Q: The target is a Knr4/Smi1-like domain-containing protein from Myxococcota.

Target sequence: MTFNDLSELLQINPTKSFGQGVSDAEIDTASAELEVDLTGGYRLFLKRFGWGGVGSIELFGLGVDVPPYLSLTAMTRSEREEMSPALPVYLIPLMNDGGGNLYCLDSRGAGEPPVVLWDHTAGEQQEPTRVASDFTMWLAERVEREMEME

Starting binder sequence: SGELTEEEKELLKIYEREKKEYQKELAKVRAAISMVYQAKRMIPMLKIIMPDPKDADKIDKKLNEIKNALENEAWELQKGIRRLDALIKKL

Here is the predicted structure of the unmutated complex.
């Protein structure tokens, strides 16, 4: 499934709730602030939607109207600087799992980052658990699961 | 550490009491969020029955603003609980 296919599915979902897409300049500012690369499907999501999701899915993102609990920059800084275990700098948080764990992009490798889970109970020395090959695959699977529960 | 000192025992009581207060408040906030979701389920019906469907959209926008404020509060309470858990673990 391509990001454009996923984007069409999101737009027709009656439970959608999104911000406004943001510019490349806004993304580059956040990328510099957080010292990570914002690429791949997640960058396309930021450009088209800013933040938000469908149903119970609420993704961190960017935008002038982003709620603090969904702000990519505020959440990343808080998890790196205020919480334990401290979020590694190579993880880009995407969504809270509801219990304080984070789905994240793992920016360590070459190419599009996989999605991993950062377990807040497993300590700083944990190796995050791989969940999906990339953002688009991860979000498509979660959206499909959400639709099946309806 | 095998046995807590008297000072550590007193800190543990304080942290556990504060954690219970945070948990109690978080439960109230989550109940309020649930009520907002219940109200949002009525928005499609309001669009059908209201003289101007845009009024239903205005109500839904206000419901989203309330939900976001409640979610921000829930998030801050969850962070407080995690900080208290970390303090307790160090004892």
């Amino acid at each position: 499934m391509t990001f454009n296919d996923l984007s069409e599915l999101l737009q027709i979902n009656p439970t959608k709730s999104f911000g406004q897409g943001v510019s490349d300049a806004e993304i580059d500012t956040a990328s510099a602030e957080l010292e990570v690369d914002l690429t791949g499907g997640y960058r396309l999501f930021l450009k088209r939607f800013g933040w938000g999701g469908v149903g119970s899915i609420e993704l961190f993102g960017l935008g002038v109207d982003v709620p603090p609990y969904l702000s990519l920059t505020a959440m990343t800084r808080s998890e790196r600087e205020e919480m334990s275990p401290a979020l590694p700098v190579y993880l880009i948080p995407l969504m809270n799992d509801g219990g304080g764990n984070l789905y994240c992009l793992d920016s360590r490798g070459a190419g599009e980052p996989p999605v991993v889970l950062w377990d807040h109970t497993a300590g700083e020395q944990q190796e995050p658990t791989r969940v999906a090959s990339d953002f688009t695959m991860w979000l498509a699977e979660r959206v499909e699961r959400e639709m099946e529960m309806e | 550490s095998g046995e807590l000192t008297e000072e550590e025992k007193e800190l543990l009581k304080i942290y556990e009491r504060e954690k219970k207060e945070y948990q109690k408040e978080l439960a109230k906030v989550r109940a309020a969020i649930s009520m907002v979701y219940q109200a949002k389920r009525m928005i499609p019906m309001l669009k059908i029955i209201m003289p101007d469907p845009k009024d239903a959209d205005k109500i839904d926008k206000k419901l989203n603003e309330i939900k976001n404020a409640l979610e921000n509060e829930a998030w801050e309470l969850q962070k407080g609980i995690r900080r208290l858990d970390a303090l307790i673990k160090k004892l």

A: All structures and binding effects discussed here are predicted by computation rather than measured in a laboratory.

Q: What happens with aspartate in place of the binder's Asn68?

A: The variant ranks lower than the starting design, which stays as the template, the best design so far. Asn68, in the binder's second helix, rests against the target's loop residues Pro67 and Tyr69, and aspartate keeps both contacts. The two side chains are nearly the same shape, so the added negative charge is the likely cost.

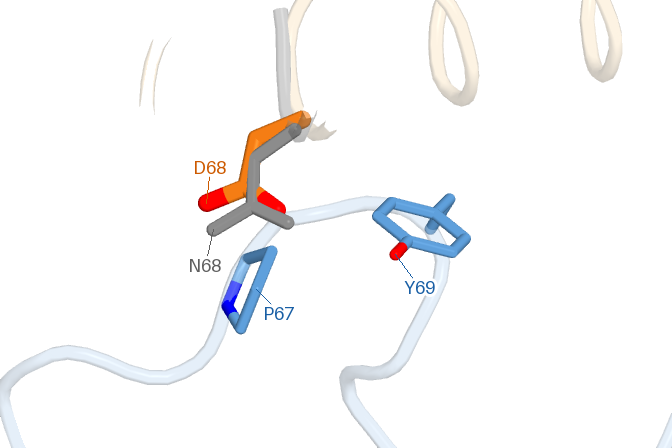
Aspartate (orange) in place of binder Asn68 (gray), with the target's Pro67 and Tyr69 in blue. Each close-up shows one of several predicted models, with close polar atoms joined by dashes; only those that persist from model to model count as bonds in the text.

Q: And glutamate in place of Asn68?

A: This mutation is predicted to be very damaging. Where asparagine lies against the target's Pro67 and Tyr69, glutamate has no contacts to compare, because the binder cannot be placed reliably. With both acidic residues losing ground, negative charge seems unwelcome here, perhaps because the target's binding surface carries several glutamates of its own.

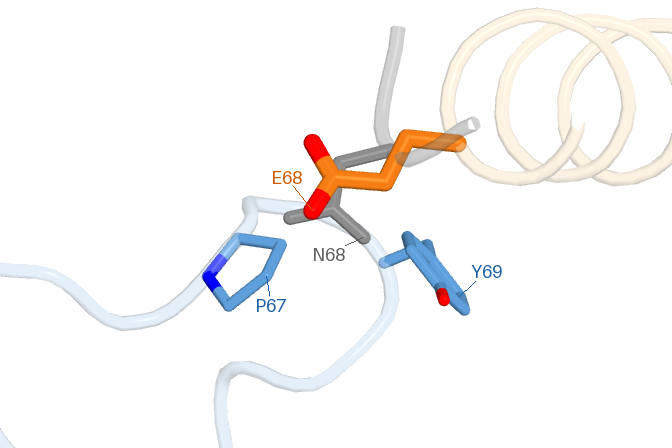
Glutamate in place of binder Asn68, shown with the target's Pro67 and Tyr69.

Q: How does tyrosine in place of the binder's Glu71 fare?

A: It ranks far lower than the template. Glu71, also in the second helix, touches the target's Tyr69 and sits near the like charge of target Glu58. Tyrosine would remove that repulsion, yet the variant yields no trustworthy bound arrangement. One possible reading is that there is no room for a large ring.

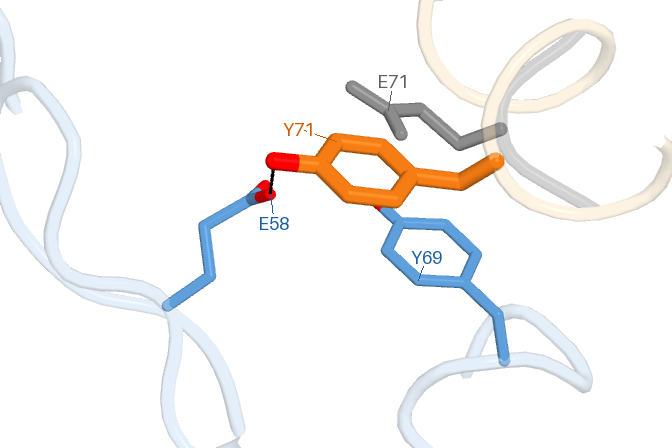
Tyrosine in place of binder Glu71, shown with the target's Glu58 and Tyr69.

Q: What about glutamine in place of Arg41, in the binder's first helix?

A: The modelled interaction gets much stronger, and this variant becomes the template. Neither arginine nor glutamine makes a consistent contact with the target in this comparison, so the contacts do not explain the gain. Chemically, the mutation trades a long, positively charged side chain for a shorter, neutral one that is still polar.

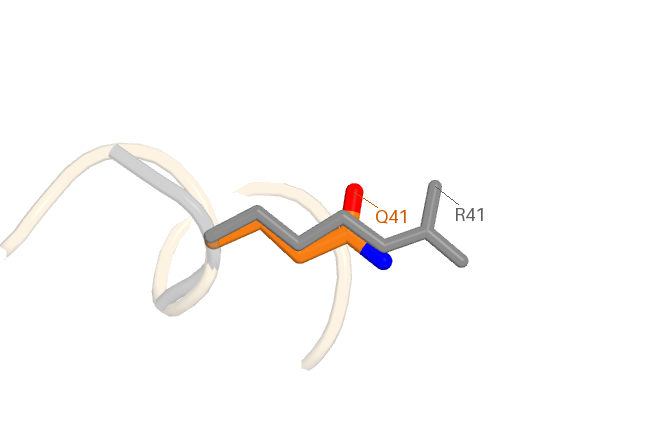
Glutamine in place of binder Arg41, with no target residue near enough to be drawn.

Q: One helical turn away, what does leucine in place of Tyr37 do?

A: It is predicted to improve binding, and Leu37 joins Gln41 in the template. Tyr37 only grazes the target's Glu58, and leucine has no persistent partner on the target in this variant. No new contact accounts for the result. Leucine generally favors a helix more than tyrosine does, which may help, as may its smaller size.

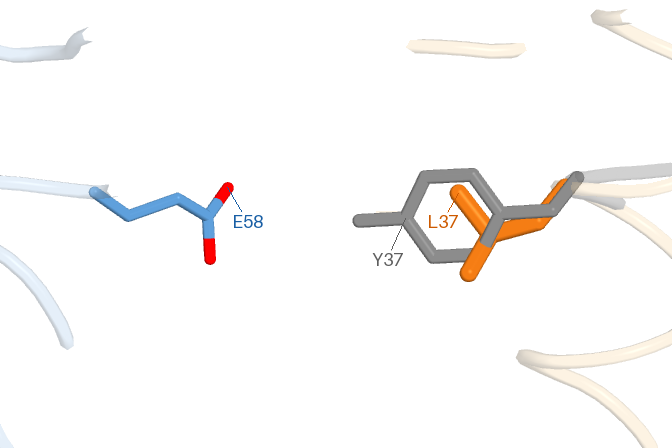
Leucine in place of binder Tyr37, shown with the target's Glu58.

Q: On this template, how does phenylalanine in place of Asn68 compare?

A: The two rank about the same, so Asn68 stays. Phenylalanine keeps the contacts with the target's Pro67 and Tyr69 and also reaches its Trp51. An aromatic ring is a reasonable match for this patch of proline and aromatic side chains, but the extra packing brings no clear predicted benefit.

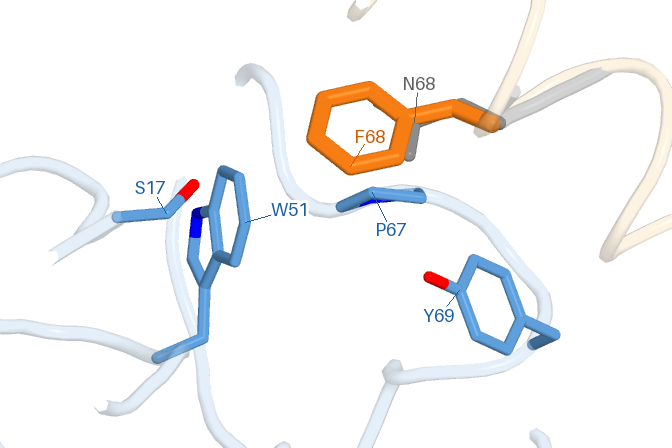
Phenylalanine in place of binder Asn68, with the target's Ser17, Trp51, Pro67 and Tyr69.

Q: And tyrosine in place of Asn68?

A: It is predicted to be tolerated, with no real gain, and the template is unchanged. The ring lies against the target's Trp51 as well as asparagine's partners, Pro67 and Tyr69, and tyrosine adds a hydrogen bond to target Ser17. Position 68 thus appears to accept large neutral residues, which suggests that charge, more than size, explains the acidic variants on the earlier template.

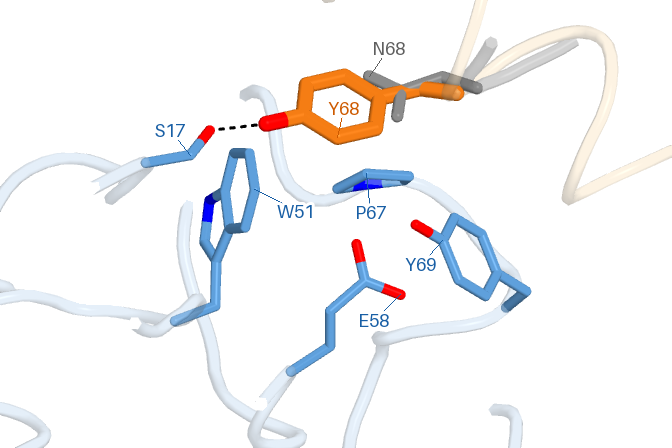
Tyrosine in place of binder Asn68, with the target's Ser17, Trp51, Glu58, Pro67 and Tyr69.

Q: What is the effect of aspartate in place of the binder's Glu71?

A: It is predicted to destabilize the complex greatly. Like glutamate, aspartate touches the target's Tyr69 and lies near its Glu58, and it even gains a hydrogen bond to Tyr69. The repulsion remains, however, and a shorter side chain may have less freedom to turn its charge away from Glu58.

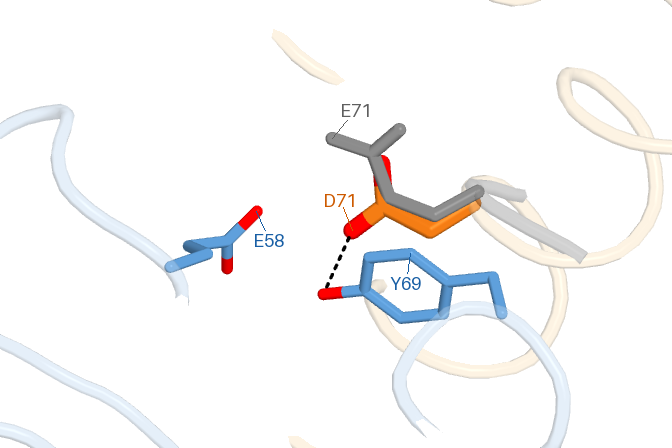
Aspartate in place of binder Glu71, beside the target's Glu58 and Tyr69.

Q: Farther along the second helix, what about tyrosine in place of Lys79?

A: That variant ranks far lower. Lys79 leans on Met83, in a target loop just beyond a helix, probably using the hydrocarbon part of its side chain. With tyrosine, the binder's position on the target is too uncertain to read contacts from. A rigid ring may be a poor substitute for a flexible, positive side chain near the target's Glu82.

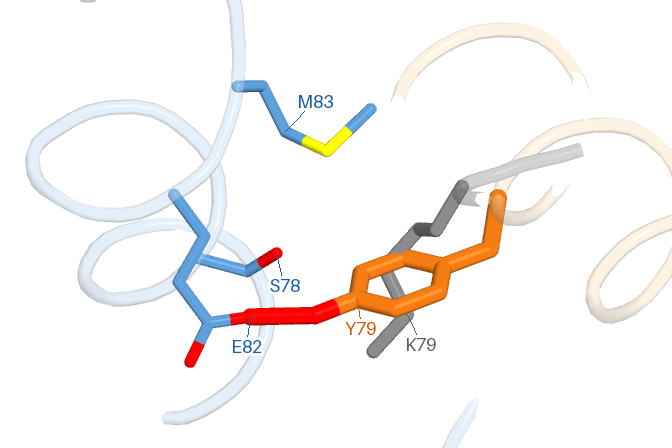
Tyrosine in place of binder Lys79, shown with the target's Ser78, Glu82 and Met83.

Q: And asparagine in place of Lys79?

A: The modelled interaction gets much weaker. Asparagine still touches the target's Met83, but the binder's Trp75 loses its contact with target Ala74. Asparagine and tyrosine both lack lysine's positive charge and long, flexible stem, so either feature could be what matters; these variants do not separate them.

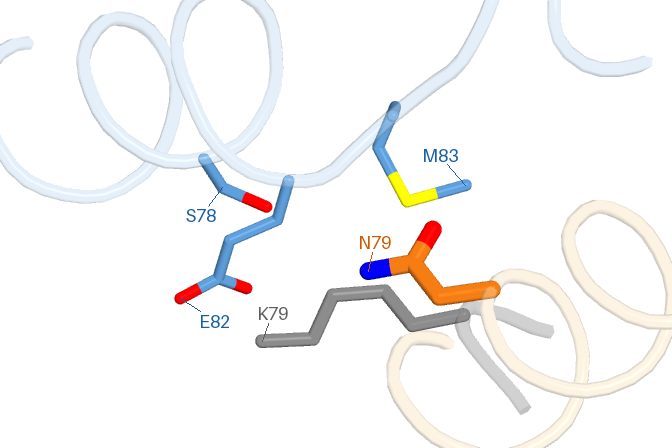
Asparagine in place of binder Lys79, with the target's Ser78, Glu82 and Met83.

Q: What does valine in place of the binder's Arg82 do?

A: It is predicted to impair binding severely. Arg82 forms a salt bridge with Glu79, on a target helix, and also lies against target Met83. Valine retains the methionine contact but cannot pair with the glutamate. Losing that salt bridge is the likeliest cause, and valine's branched shape, which suits helices poorly, may add to it.

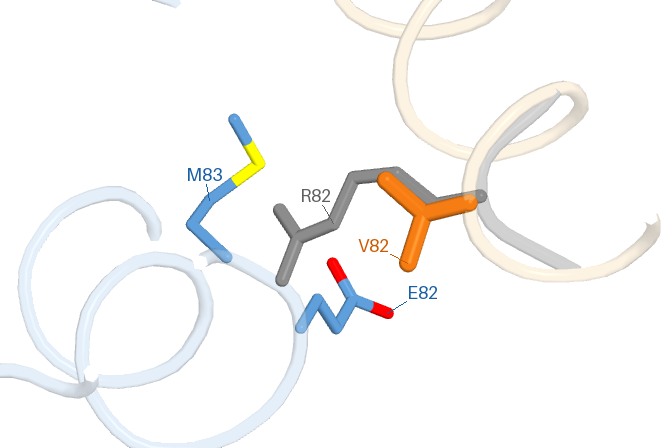
Valine in place of binder Arg82, with the old binder laid onto the new pose and the target's Glu82 and Met83 drawn.

Q: How does glycine in place of the binder's Glu71 turn out?

A: It is predicted to be advantageous, and Gly71 enters the template alongside Leu37 and Gln41. The negative charge beside the target's Glu58 is gone, and glycine only brushes target Tyr69. Meanwhile the binder's first helix gains contacts: Arg30 hydrogen bonds to the backbone of target Gly98, Leu37 meets target Gly55, and Lys40 meets target Thr15. In exchange, binder Lys67 loses its hydrogen bond to target Tyr69, and binder Trp75 its contact with target Ala74.

Glycine usually costs a helix some stability, but shedding both charge and bulk may let the binder settle closer. That would fit the other mutations here, since aspartate keeps the charge and tyrosine adds bulk.

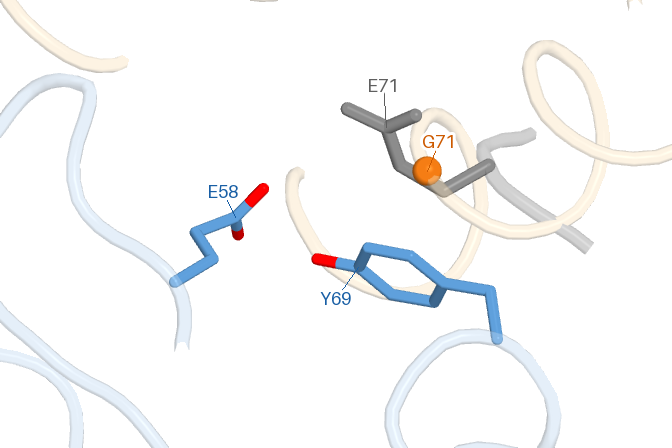
Glycine in place of binder Glu71, with the target's Glu58 and Tyr69.

Q: What comes of tryptophan in place of the binder's Lys40?

A: The variant ranks far lower, so lysine stays. Lys40 runs along the target's Thr15 and hydrogen bonds to the backbone of its Lys16. Tryptophan gives up both for a contact with target Ser17, while binder Leu37 picks up target Ser56. The new packing apparently cannot replace a slender side chain that donates a hydrogen bond to this loop's backbone.

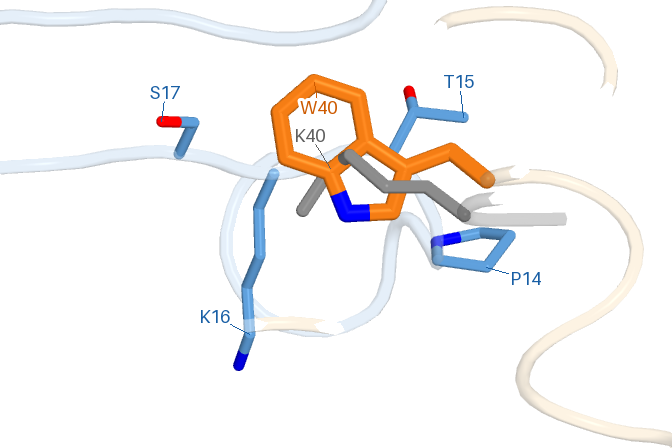
Tryptophan in place of binder Lys40, with the target's Pro14, Thr15, Lys16 and Ser17.

Q: Next to it, what about methionine in place of Gln41?

A: The modelled interaction is essentially unchanged, and Gln41 is kept. In the current template, glutamine touches the target's Thr15; methionine does too and extends to its Pro14. The two neutral side chains fare alike, so the earlier gain here may owe more to removing arginine than to anything particular about glutamine.

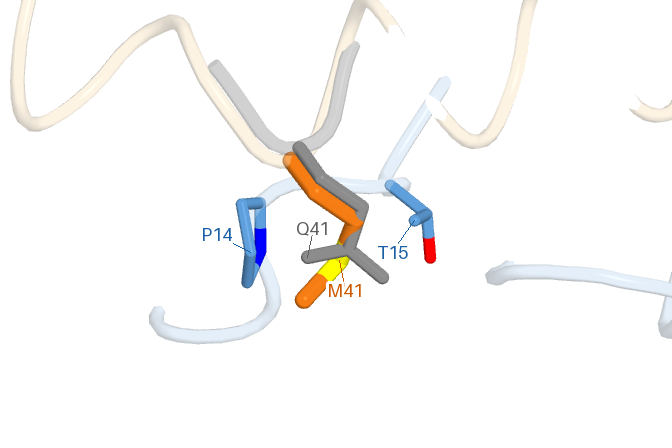
Methionine in place of binder Gln41, beside the target's Pro14 and Thr15.

Q: How does serine in place of the binder's Pro44 compare?

A: It ranks about level with the template and is not carried forward. Pro44, in the first helix, sits against the target's Pro14, which serine hardly reaches. That contact may contribute little, or its loss may be offset by taking a proline out of a helix.

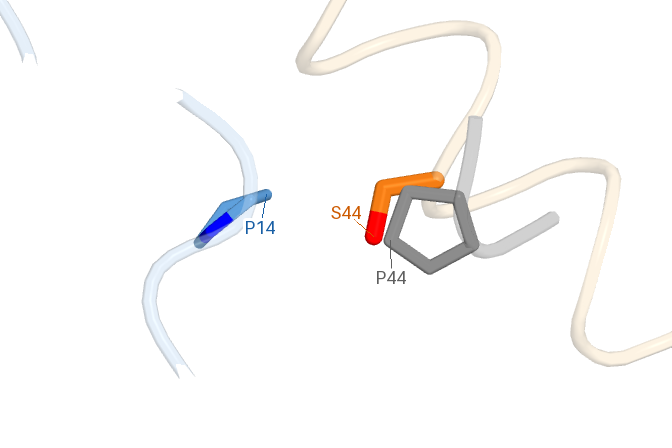
Serine in place of binder Pro44, beside the target's Pro14.

Q: And tryptophan in place of Gln78, in the binder's second helix?

A: The mutation is predicted to be tolerated but to bring no advantage, so Gln78 remains. Glutamine skims the target's loop of Gly98, Gly99 and Gly100, whereas tryptophan rests on its Gly100 and His120. Binder Asn68 gains a hydrogen bond to target Tyr69, and binder Trp75 regains target Ala74. However, binder Arg30 loses its bond to the backbone of target Gly98, and binder Asn72 its packing against target Tyr69. The gains and losses plausibly cancel.

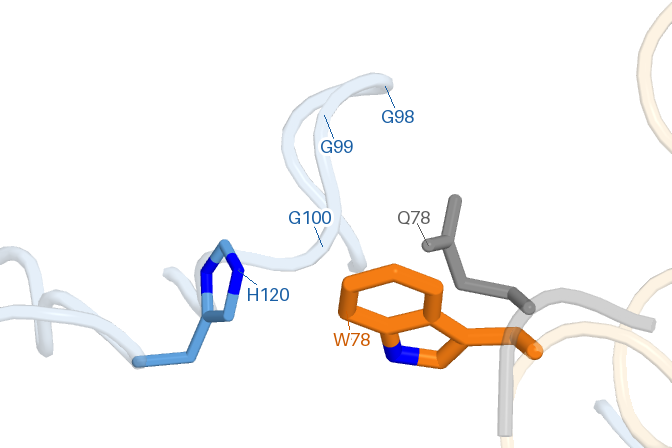
Tryptophan in place of binder Gln78, with the target's Gly98, Gly99, Gly100 and His120.

Q: Which design comes out best overall?

A: It is the template with leucine in place of Tyr37, glutamine in place of Arg41 and glycine in place of Glu71. It ranks far higher than the starting design, and its interface is predicted with confidence.

Final binder sequence: SGELTEEEKELLKIYEREKKEYQKELAKVRAAISMVLQAKQMIPMLKIIMPDPKDADKIDKKLNEIKNALGNEAWELQKGIRRLDALIKKL

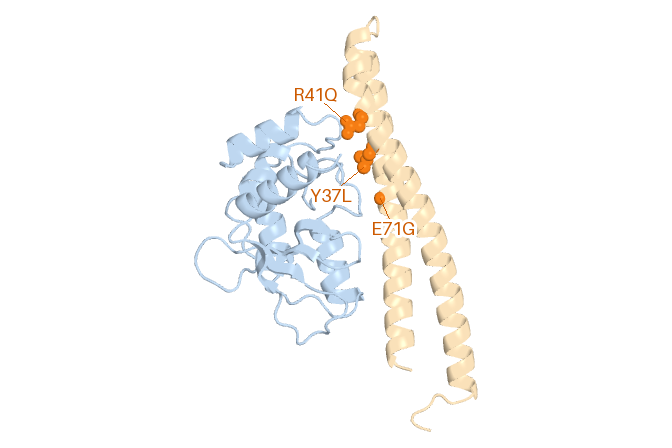
The whole final complex, with the target in pale blue, the binder in pale orange and the side chains that differ from the start as orange spheres.

Q: What does this target want from a binder?

A: The predictions favor long, positively charged side chains on the second helix. The binder's Lys67 pairs with target Glu58 and its Arg82 with target Glu79, while its Lys79, Arg82 and Arg83 gather around target Met83. Between them, binder Asn72 and Trp75 cover the target's Pro68 and Tyr69, with Trp75 also reaching its Met75. Of these binder residues, only Lys79 and Arg82 are tested by mutation; the case for the others rests on modelled contacts.

On the first helix, the predictions favor lysine at 40 to reach the backbone of target Lys16, leucine over tyrosine at 37, and a neutral residue such as glutamine or methionine at 41. Binder position 71 does best as glycine. There is more latitude at 44, at 78 and, among the neutral residues tried, at 68, although extra aromatic contacts at the latter two earn no higher rank.

The predictions argue against acidic residues at binder positions 68 and 71, arginine at 41, bulky rings at 40, 71 and 79, and short, uncharged replacements for Lys79 or Arg82.